The starting design is an antibody Fv, a VH chain paired with a VL chain, and modelling finds no reliable way to seat it on its target, the Drosophila melanogaster protein Diedel. Every structure and outcome here is computed, with no experiment behind it.

Target: ECCTSRELVEFKMDRGDCEAVRAIENYPNGCEVTICADGVAQLGAYCGQGSCNIFGCNCDGGCLSGDWSQEFVRRNQQYGIQIIKVTRLPF

Starting design: VH: QVELVQSGAEVKKPGESLKISCKGSGYTFTDRHIGWVRQAPGKGLEWMGIIDPKESLIRYSPSFQGQVTISADKSISTAYLQWSSLKASDTAMYYCATFGGNHYYYDYWGQGTLVTVSS VL: DIALTQPASVSGSPGQSITISCTGTSSDVGQLNLVSWYQQHPGKAPKLMIYDVSKRPSGVSNRFSGSKSGNTASLTISGLQAEDEADYYCSSEGSPEHLVVFGGGTKLTVL

Structure prediction before any mutation:
């Protein structure tokens, strides 16, 4: 119904750089990215399949779904993702 | 025809409270969100926050969180913006506007309420 | 944190075309897909000119058009007229913490 949750993932990569998964570098030698449940970097204010209202509700097609950081790791196996920390927001 | 009519201009002193209004007509009031926008003299537009009058859901810009209160009374189709203690820096034009669903634009605007806060 | 940068002023002569830019910060949330433009004459409320990047509301002249390329949205006014002299603001979806962002505004002078 509302798609306001997101996940901040801090991680390292065996191969590639942070930009390959739309992440930014944090120091020392790590990456961070905010994802939706489908394990993909968040593009926009909410994790709806389509557009949401300004409160993150009534999203066209409902919310993006999946196992969050586990999905992120599965989608990006070629880069060798090693999770350091996961924070669910808003917490 | 959608119309937003705001309360009249206000001249206040620092420390006083104020509640200004925005009355909607020509549509079902609870079908649209109402946003508030500040414009200091000679300055640009600043988003302050928005209310869904149907669900009484409110979001504030970080700059205005805790500084103002947004509310609505749907029985009289009216949204409000209020301060508990005005500062001189609150001197500005304040607009209400209807918000267009999932598309992040303001299609109908009130005429503005000029608030002047001076000693 | 999202900011929208506009030039402080632009000018043109009657009959010319002008373009006002609106550029987001790098890696912006929303990627300027929900851009709107507002015209404001002195002492008046803003008026919506363009929404959804390039769509015109009913009653807005087709001399006004919007587009985007990468992280920059543009408002183009063709056949410039004296009454187009006004301030112009872009706006876009921001971040979860700052949901609506306005650009700083552009003063258009018709010479």
């Amino acid at each position: 119904e509302c798609c306001t949750s997101r996940e901040l993932v801090e991680f390292k990569m065996d191969r590639g750089d942070c930009e390959a998964v739309r992440a930014i570098e944090n120091y020392p030698n790590g990456c961070e990215v905010t994802i939706c449940a489908d394990g993909v970097a968040q593009l926009g204010a909410y994790c709806g399949q389509g557009s949401c209202n300004i409160f993150g509700c009534n999203c066209d097609g409902g919310c993006l779904s999946g196992d969050w950081s586990q999905e992120f790791v599965r989608r990006n196996q070629q880069y060798g993702i090693q999770i350091i920390k996961v924070t669910r927001l808003p917490f | 025809q959608v119309e937003l009519v705001q309360s009249g201009a206000e001249v206040k002193k620092p420390g006083e409270s104020l509640k200004i209004s925005c009355k909607g007509s020509g549509y079902t009031f609870t079908d649209r969100h109402i946003g508030w926008v500040r414009q200091a003299p000679g300055k640009g537009l600043e988003w302050m926050g928005i209310i869904d009058p149907k669900e009484s859901l409110i979001r504030y810009s970080p700059s205005f969180q805790g500084q103002v209160t947004i509310s609505a009374d749907k029985s009289i189709s009216t949204a409000y913006l209020q301060w508990s203690s005005l500062k001189a820096s609150d001197t500005a034009m304040y607009y209400c506007a209807t918000f267009g669903g999932n598309h992040y634009y303001y299609d109908y605007w009130g005429q503005g309420t000029l608030v002047t806060v001076s000693s | 944190d999202i900011a929208l940068t506009q030039p402080a002023s632009v000018s043109g002569s009657p009959g010319q075309s002008i373009t006002i830019s609106c550029t987001g910060t790098s890696s912006d949330v929303g990627q300027l897909n929900l851009v709107s433009w507002y015209q404001q004459h002195p002492g008046k409320a803003p008026k919506l000119m363009i929404y959804d990047v390039s769509k015109r509301p009913s009653g807005v002249s087709n001399r006004f058009s919007g587009s985007k390329s990468g992280n920059t949205a543009s408002l183009t006014i063709s056949g410039l007229q004296a009454e187009d002299e006004a301030d112009y603001y872009c706006s876009s979806e921001g971040s979860p913490e700052h949901l609506v962002v306005f650009g700083g505004g552009t003063k258009l002078t018709v010479l």

Residues are numbered sequentially along each chain, not by an antibody scheme. Each round alters the best design so far, called the incumbent.

Round 1 makes the substitution VH N102R in CDR-H3, where the asparagine has no assignable partner. Prediction places it about level with the incumbent, which stays. The pose remains uncertain, so a long, positive side chain here seems insufficient to anchor the Fv.

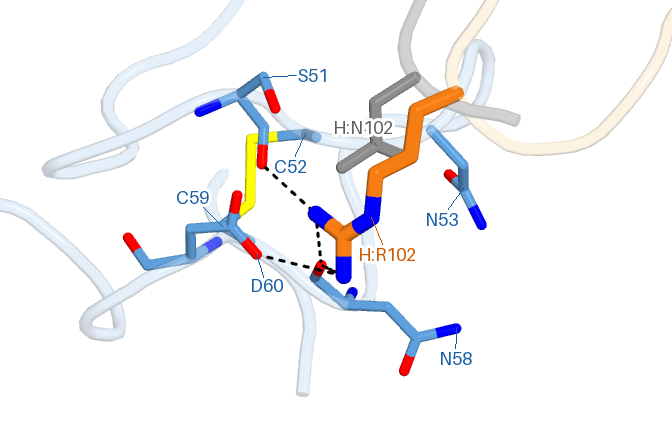
VH N102R near target S51, N53, N58 and D60, with the old side chain gray, the new one orange and target residues blue. In every panel, a dashed line is a polar contact in that particular model; a bond that most other predictions lack is treated as absent in the text.

Round 2 combines VH H33Q+N102D with VL Q31V+S95L, in the first and third CDRs of each chain, all without known contacts. The set is expected to leave the complex about unchanged and is dropped. No dependable pose emerges to interpret.

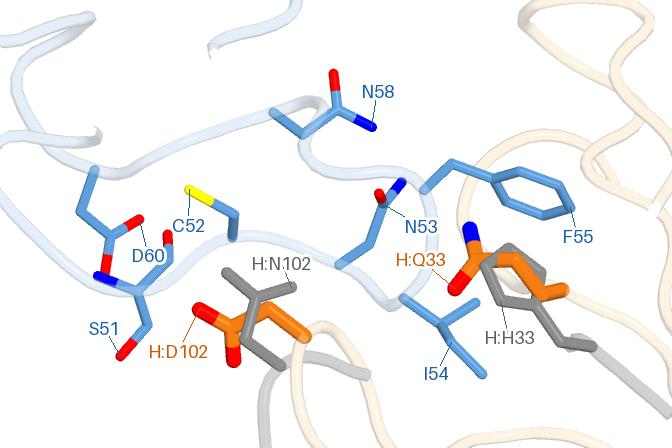
VH H33Q+N102D, with target S51 to F55, N58 and D60.

Round 3 tries VH L57T+F99R+N102R with VL V29I, again at positions with no defined partners. In the computed evaluation, this neither helps nor hurts binding appreciably, and the starting design stays.

A pose does appear. VH T57 in CDR-H2 rests on target I54 and F55, while VH R102 lies against target G50 and S51 and hydrogen-bonds to the backbone of target G48 to G50. VH R99 only grazes target I54, and VL I29 has no lasting contact. Plausible contacts alone need not improve a design.

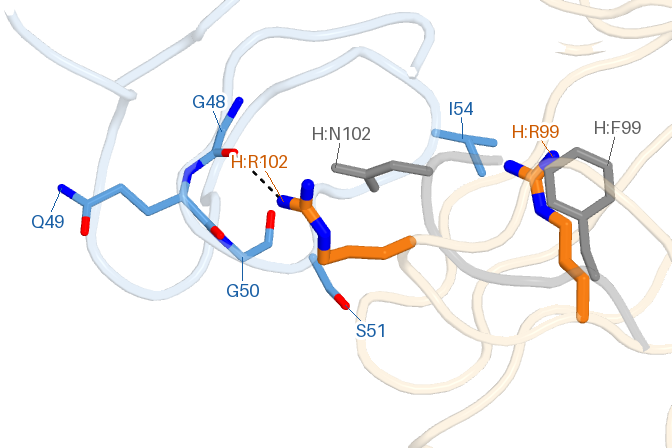
VH F99R+N102R by target G48 to S51 and I54, with the old binder superposed on the new pose.

Round 4 applies VH H33F+N102S with VL Q31W+P96F, adding aromatic rings where the old residues have no established contacts. The predicted change in binding is essentially none, and the incumbent stays. Rings offer broad packing surfaces, but the pose is still unresolved.

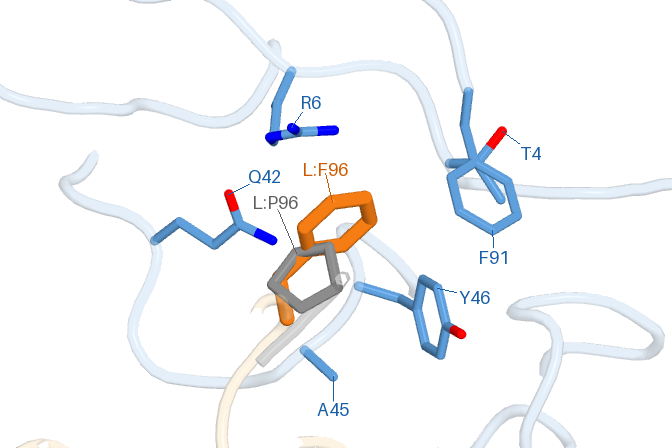
VL P96F, with target T4, R6, Q42, A45, Y46 and F91.

Round 5 makes VH S56G+N102E with VL L99P, changing backbone freedom in CDR-H2 and CDR-L3 and charge in CDR-H3. The old contacts are unknown. Modelling ranks the variant alongside the incumbent, which is retained, and gives no trustworthy pose to explain why.

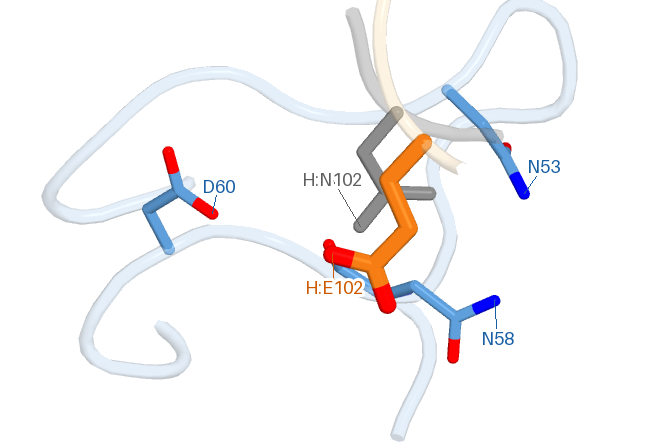
VH N102E near target N53, N58 and D60, with the old binder superposed on the new pose.

Round 6 tests VH I50Y+F99Y with VL G30Q+E93Y, across four loops whose partners are undefined. The set is expected to weaken the complex and is discarded. With neither design reliably placed, the cause is unknown.

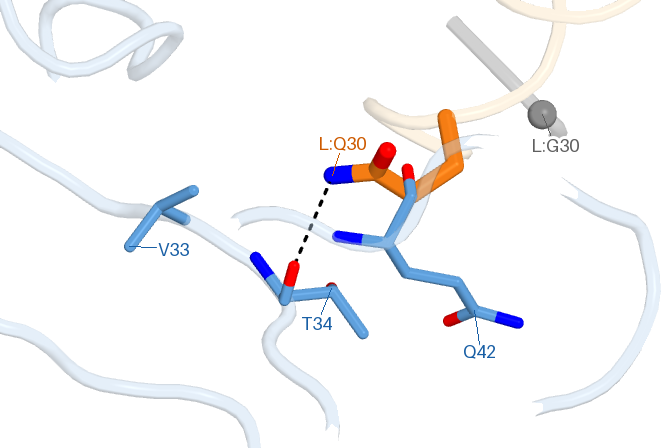
VL G30Q near target V33, T34 and Q42, with the old binder superposed on the new pose.

Round 7 makes VL G30R, replacing a CDR-L1 glycine with no known partner. It helps predicted binding and becomes the incumbent. The Fv now has a defined pose, in which VL R30 hydrogen-bonds to the backbone of target Q42. Arginine may supply an anchor that glycine cannot, or losing glycine may stiffen the loop.

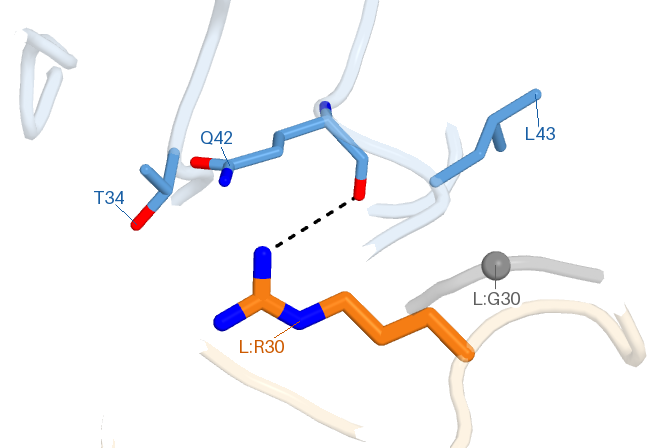
VL G30R near target T34, Q42 and L43, with the old binder superposed on the new pose.

Round 8 combines VH F99L+N102Y with VL Q31V+E93F. Beforehand, VH F99 touches target I54, and VH N102 rests on target S51 and C52 while bonding to the backbone of target S51, N53 and N58. VL Q31 meets target L43, and VL E93 lies against target G44 and A45, bonding to the latter's backbone. Predicted binding increases, and all four substitutions carry forward.

VH L99 keeps the contact with target I54. VH Y102 still covers target S51 and C52, and hydrogen-bonds to target D60 and the N58 backbone. VL V31 has no steady partner in this model, while VL F93 sits against target A45 and Y46. The unchanged VH Y104 gains those same neighbours and a bond to the target C52 backbone, although VH W47 and I50 leave target I54 and VH R59 loses its bond to target Y46. A phenyl ring plausibly suits the largely nonpolar A45 and Y46 patch better than a carboxylate, but no substitution can take sole credit.

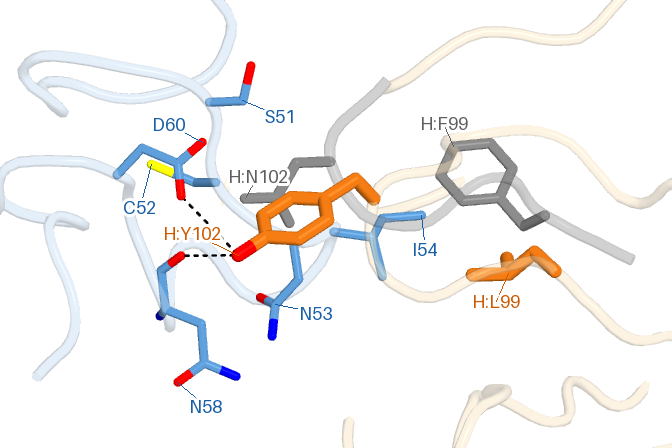
VH F99L+N102Y, with target S51 to I54, N58 and D60.

Round 9 tries VH H103D with VL L34Y+V53D. VH H103 only brushes target I54, VL L34 just reaches target A45, and VL V53 in CDR-L2 has no stable contact. Prediction puts the variant slightly above the incumbent, which it replaces.

VL Y34 now packs against target A45, and its neighbour VL N33 gains target G44 and a bond to the L43 backbone. Neither aspartate adds a contact. VH Y102 packs against target N58 but gives up S51 and D60, and VH Y104 leaves target A45. A snugger CDR-L1 may explain the small gain, though the tyrosine is not tested alone.

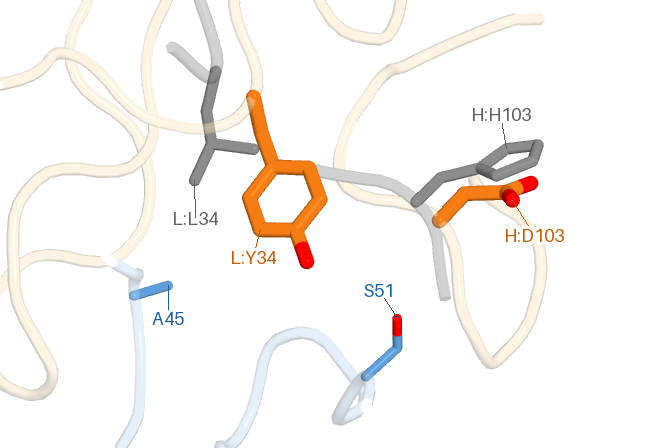
VL L34Y and VH H103D, with target A45 and S51.

Round 10 makes VH L57T+L99R+Y102R with VL N33L. In the incumbent, VH L57 touches target F55, VH L99 touches target I54, and VH Y102 meets target N53 and N58. VL N33 bonds to the target L43 backbone and lies along G44 and A45. The set is expected to weaken the complex greatly and is rejected.

VH T57 and R99 keep their partners, and VH R102 makes hydrogen bonds and a salt bridge to target D60. However, VL L33 retains only target A45, and VH Y104 loses target Y46 and its bonds to the C52 and N53 backbone. Those losses, perhaps with the cost of a charge beside isoleucine, probably outweigh the gains. The same VH residues are tolerated in round 3, where there is no settled interface to disrupt.

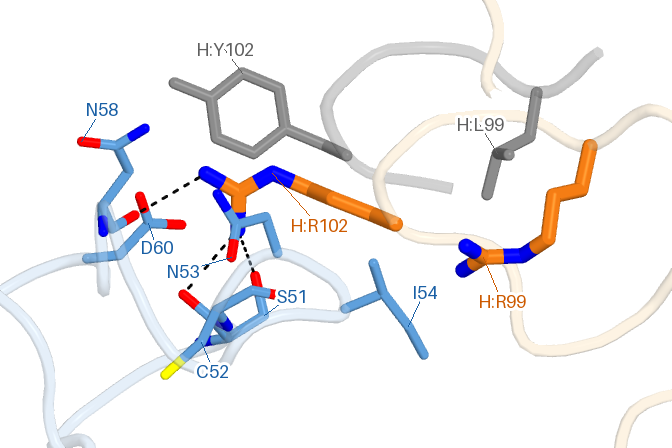
VH L99R+Y102R, with target S51 to I54, N58 and D60.

Round 11 tests VH H33M with VL V31F+P96W. VH H33 contacts target F55, VL V31 by now touches target L43, and VL P96 rests on target R6 and Y46. Computed binding is neither clearly helped nor hurt, so the incumbent stays.

VH M33 spreads over target N53 to F55, VL F31 keeps target L43, and VL W96 reaches target T4 and P90 instead of the proline's partners. The VL N33 bond to target L43 and the VL E97 salt bridge to target R6 disappear. Added packing and lost polar contacts may cancel.

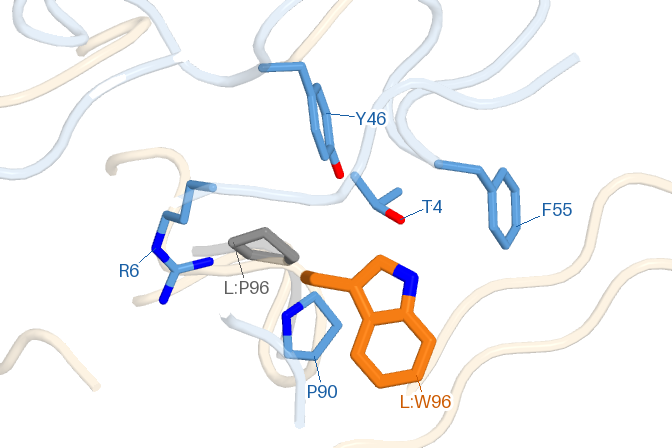
VL P96W, with target T4, R6, Y46, F55 and P90.

Round 12 combines VH L57V with VL R30D+E97W+V100M. VH L57 touches target F55, VL R30 now lies on target I24, VL E97 pairs with target R6, and VL V100 grazes target I54. Predicted binding decreases, and the set is dropped.

VH V57 keeps its partner, VL W97 hardly reaches target R6, and VL M100 has no steady contact. VL D30 takes over the salt bridge to target R6, while VL N33 loses its backbone bond and VH Y102 leaves target N53 and N58. Moving the acid from CDR-L3 to CDR-L1 may pull the loops out of register.

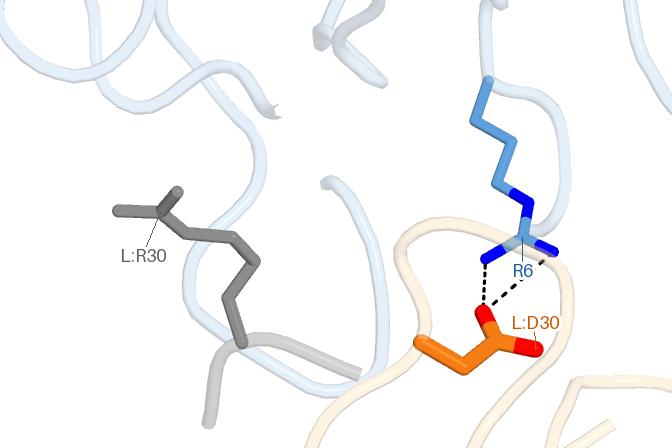
VL R30D and target R6, with the old binder superposed on the new pose.

Round 13 makes VL F93P in CDR-L3, where the phenyl ring covers target A45 and Y46. Modelling ranks it below the incumbent, so phenylalanine stays. Proline reaches only target A45, VH Y104 also loses target Y46, and VH H33 loses target F55, despite a new salt bridge between VL D28 and target R6. This lone substitution suggests that the ring supports packing by both chains, though proline's backbone constraint may also matter.

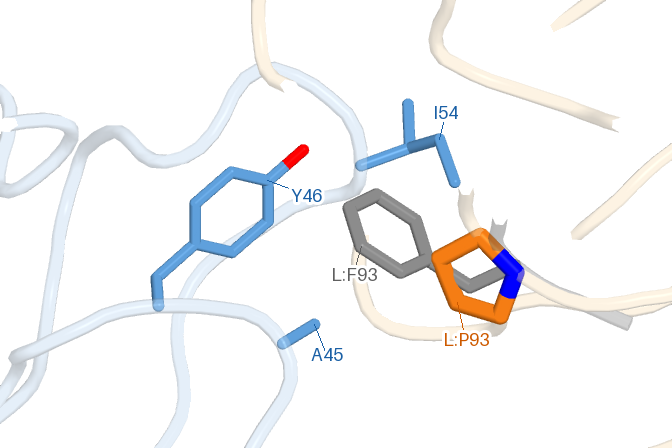
VL F93P, with target A45, Y46 and I54.

Round 14 tries VH Y104L with VL R30Q+P96L. VH Y104 in CDR-H3 lies against target Y46, N53 and I54 and bonds to the C52 and N53 backbone. VL R30 touches target I24, and VL P96 touches target R6 and Y46. The set is expected to weaken the complex severely and is rejected.

VH L104 keeps only target I54, VL Q30 merely brushes target R6, and VL L96 meets target T4, Y46 and P90. VL N33 again loses its backbone bond. Leucine lacks both tyrosine's ring and its hydroxyl, a likely cause, although the VL substitutions may share the blame.

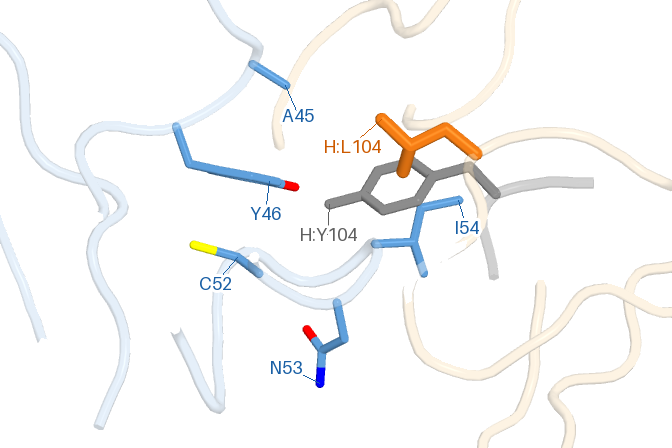
VH Y104L, with target A45, Y46, C52, N53 and I54.

The best design is the incumbent from round 9, carrying VH F99L+N102Y+H103D and VL G30R+Q31V+L34Y+V53D+E93F. Its predicted binding is far better than the start's, and its interface is modelled with moderate confidence.

Final design: VH: QVELVQSGAEVKKPGESLKISCKGSGYTFTDRHIGWVRQAPGKGLEWMGIIDPKESLIRYSPSFQGQVTISADKSISTAYLQWSSLKASDTAMYYCATLGGYDYYYDYWGQGTLVTVSS VL: DIALTQPASVSGSPGQSITISCTGTSSDVRVLNYVSWYQQHPGKAPKLMIYDDSKRPSGVSNRFSGSKSGNTASLTISGLQAEDEADYYCSSFGSPEHLVVFGGGTKLTVL

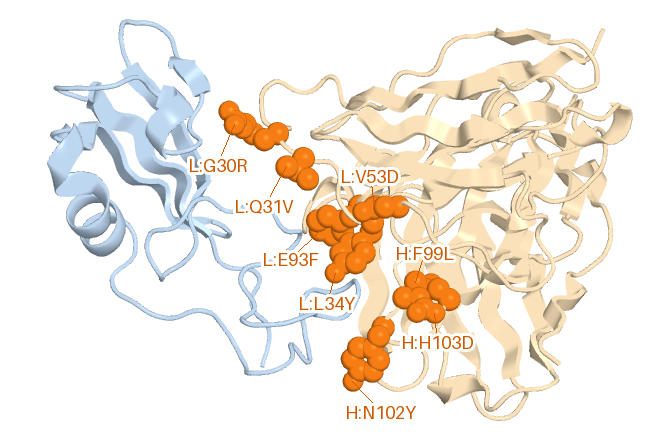
The final complex, with the target pale blue, the binder pale orange and side chains that differ from the start as orange spheres.

The predictions favor a binder that covers the target's nonpolar loop residues and hydrogen-bonds to the backbone beside them. Target I54 and F55 take leucines at VH 57, VH 99 and VL 99, with VH H33 and I50 alongside. Target A45 and Y46 favor phenylalanine at VL 93, supported by VL Y34; tyrosine at VL 93 appears only in a losing set, so not every ring is shown to serve. Tyrosine at VH 104 and asparagine at VL 33 supply the backbone bonds, and VH Y102 adds packing. At the edge, the models prefer arginine to glycine at VL 30 and keep an acid at VL 97 facing target R6.

The predictions disfavor proline at VL 93 and, on evidence from combined substitutions only, leucine at VH 104 or VL 33, arginines at VH 99 and 102 in the established interface, and moving the acid to VL 30. Extra bulk or a new salt bridge brings no expected gain in these rounds when the existing backbone bonds are lost.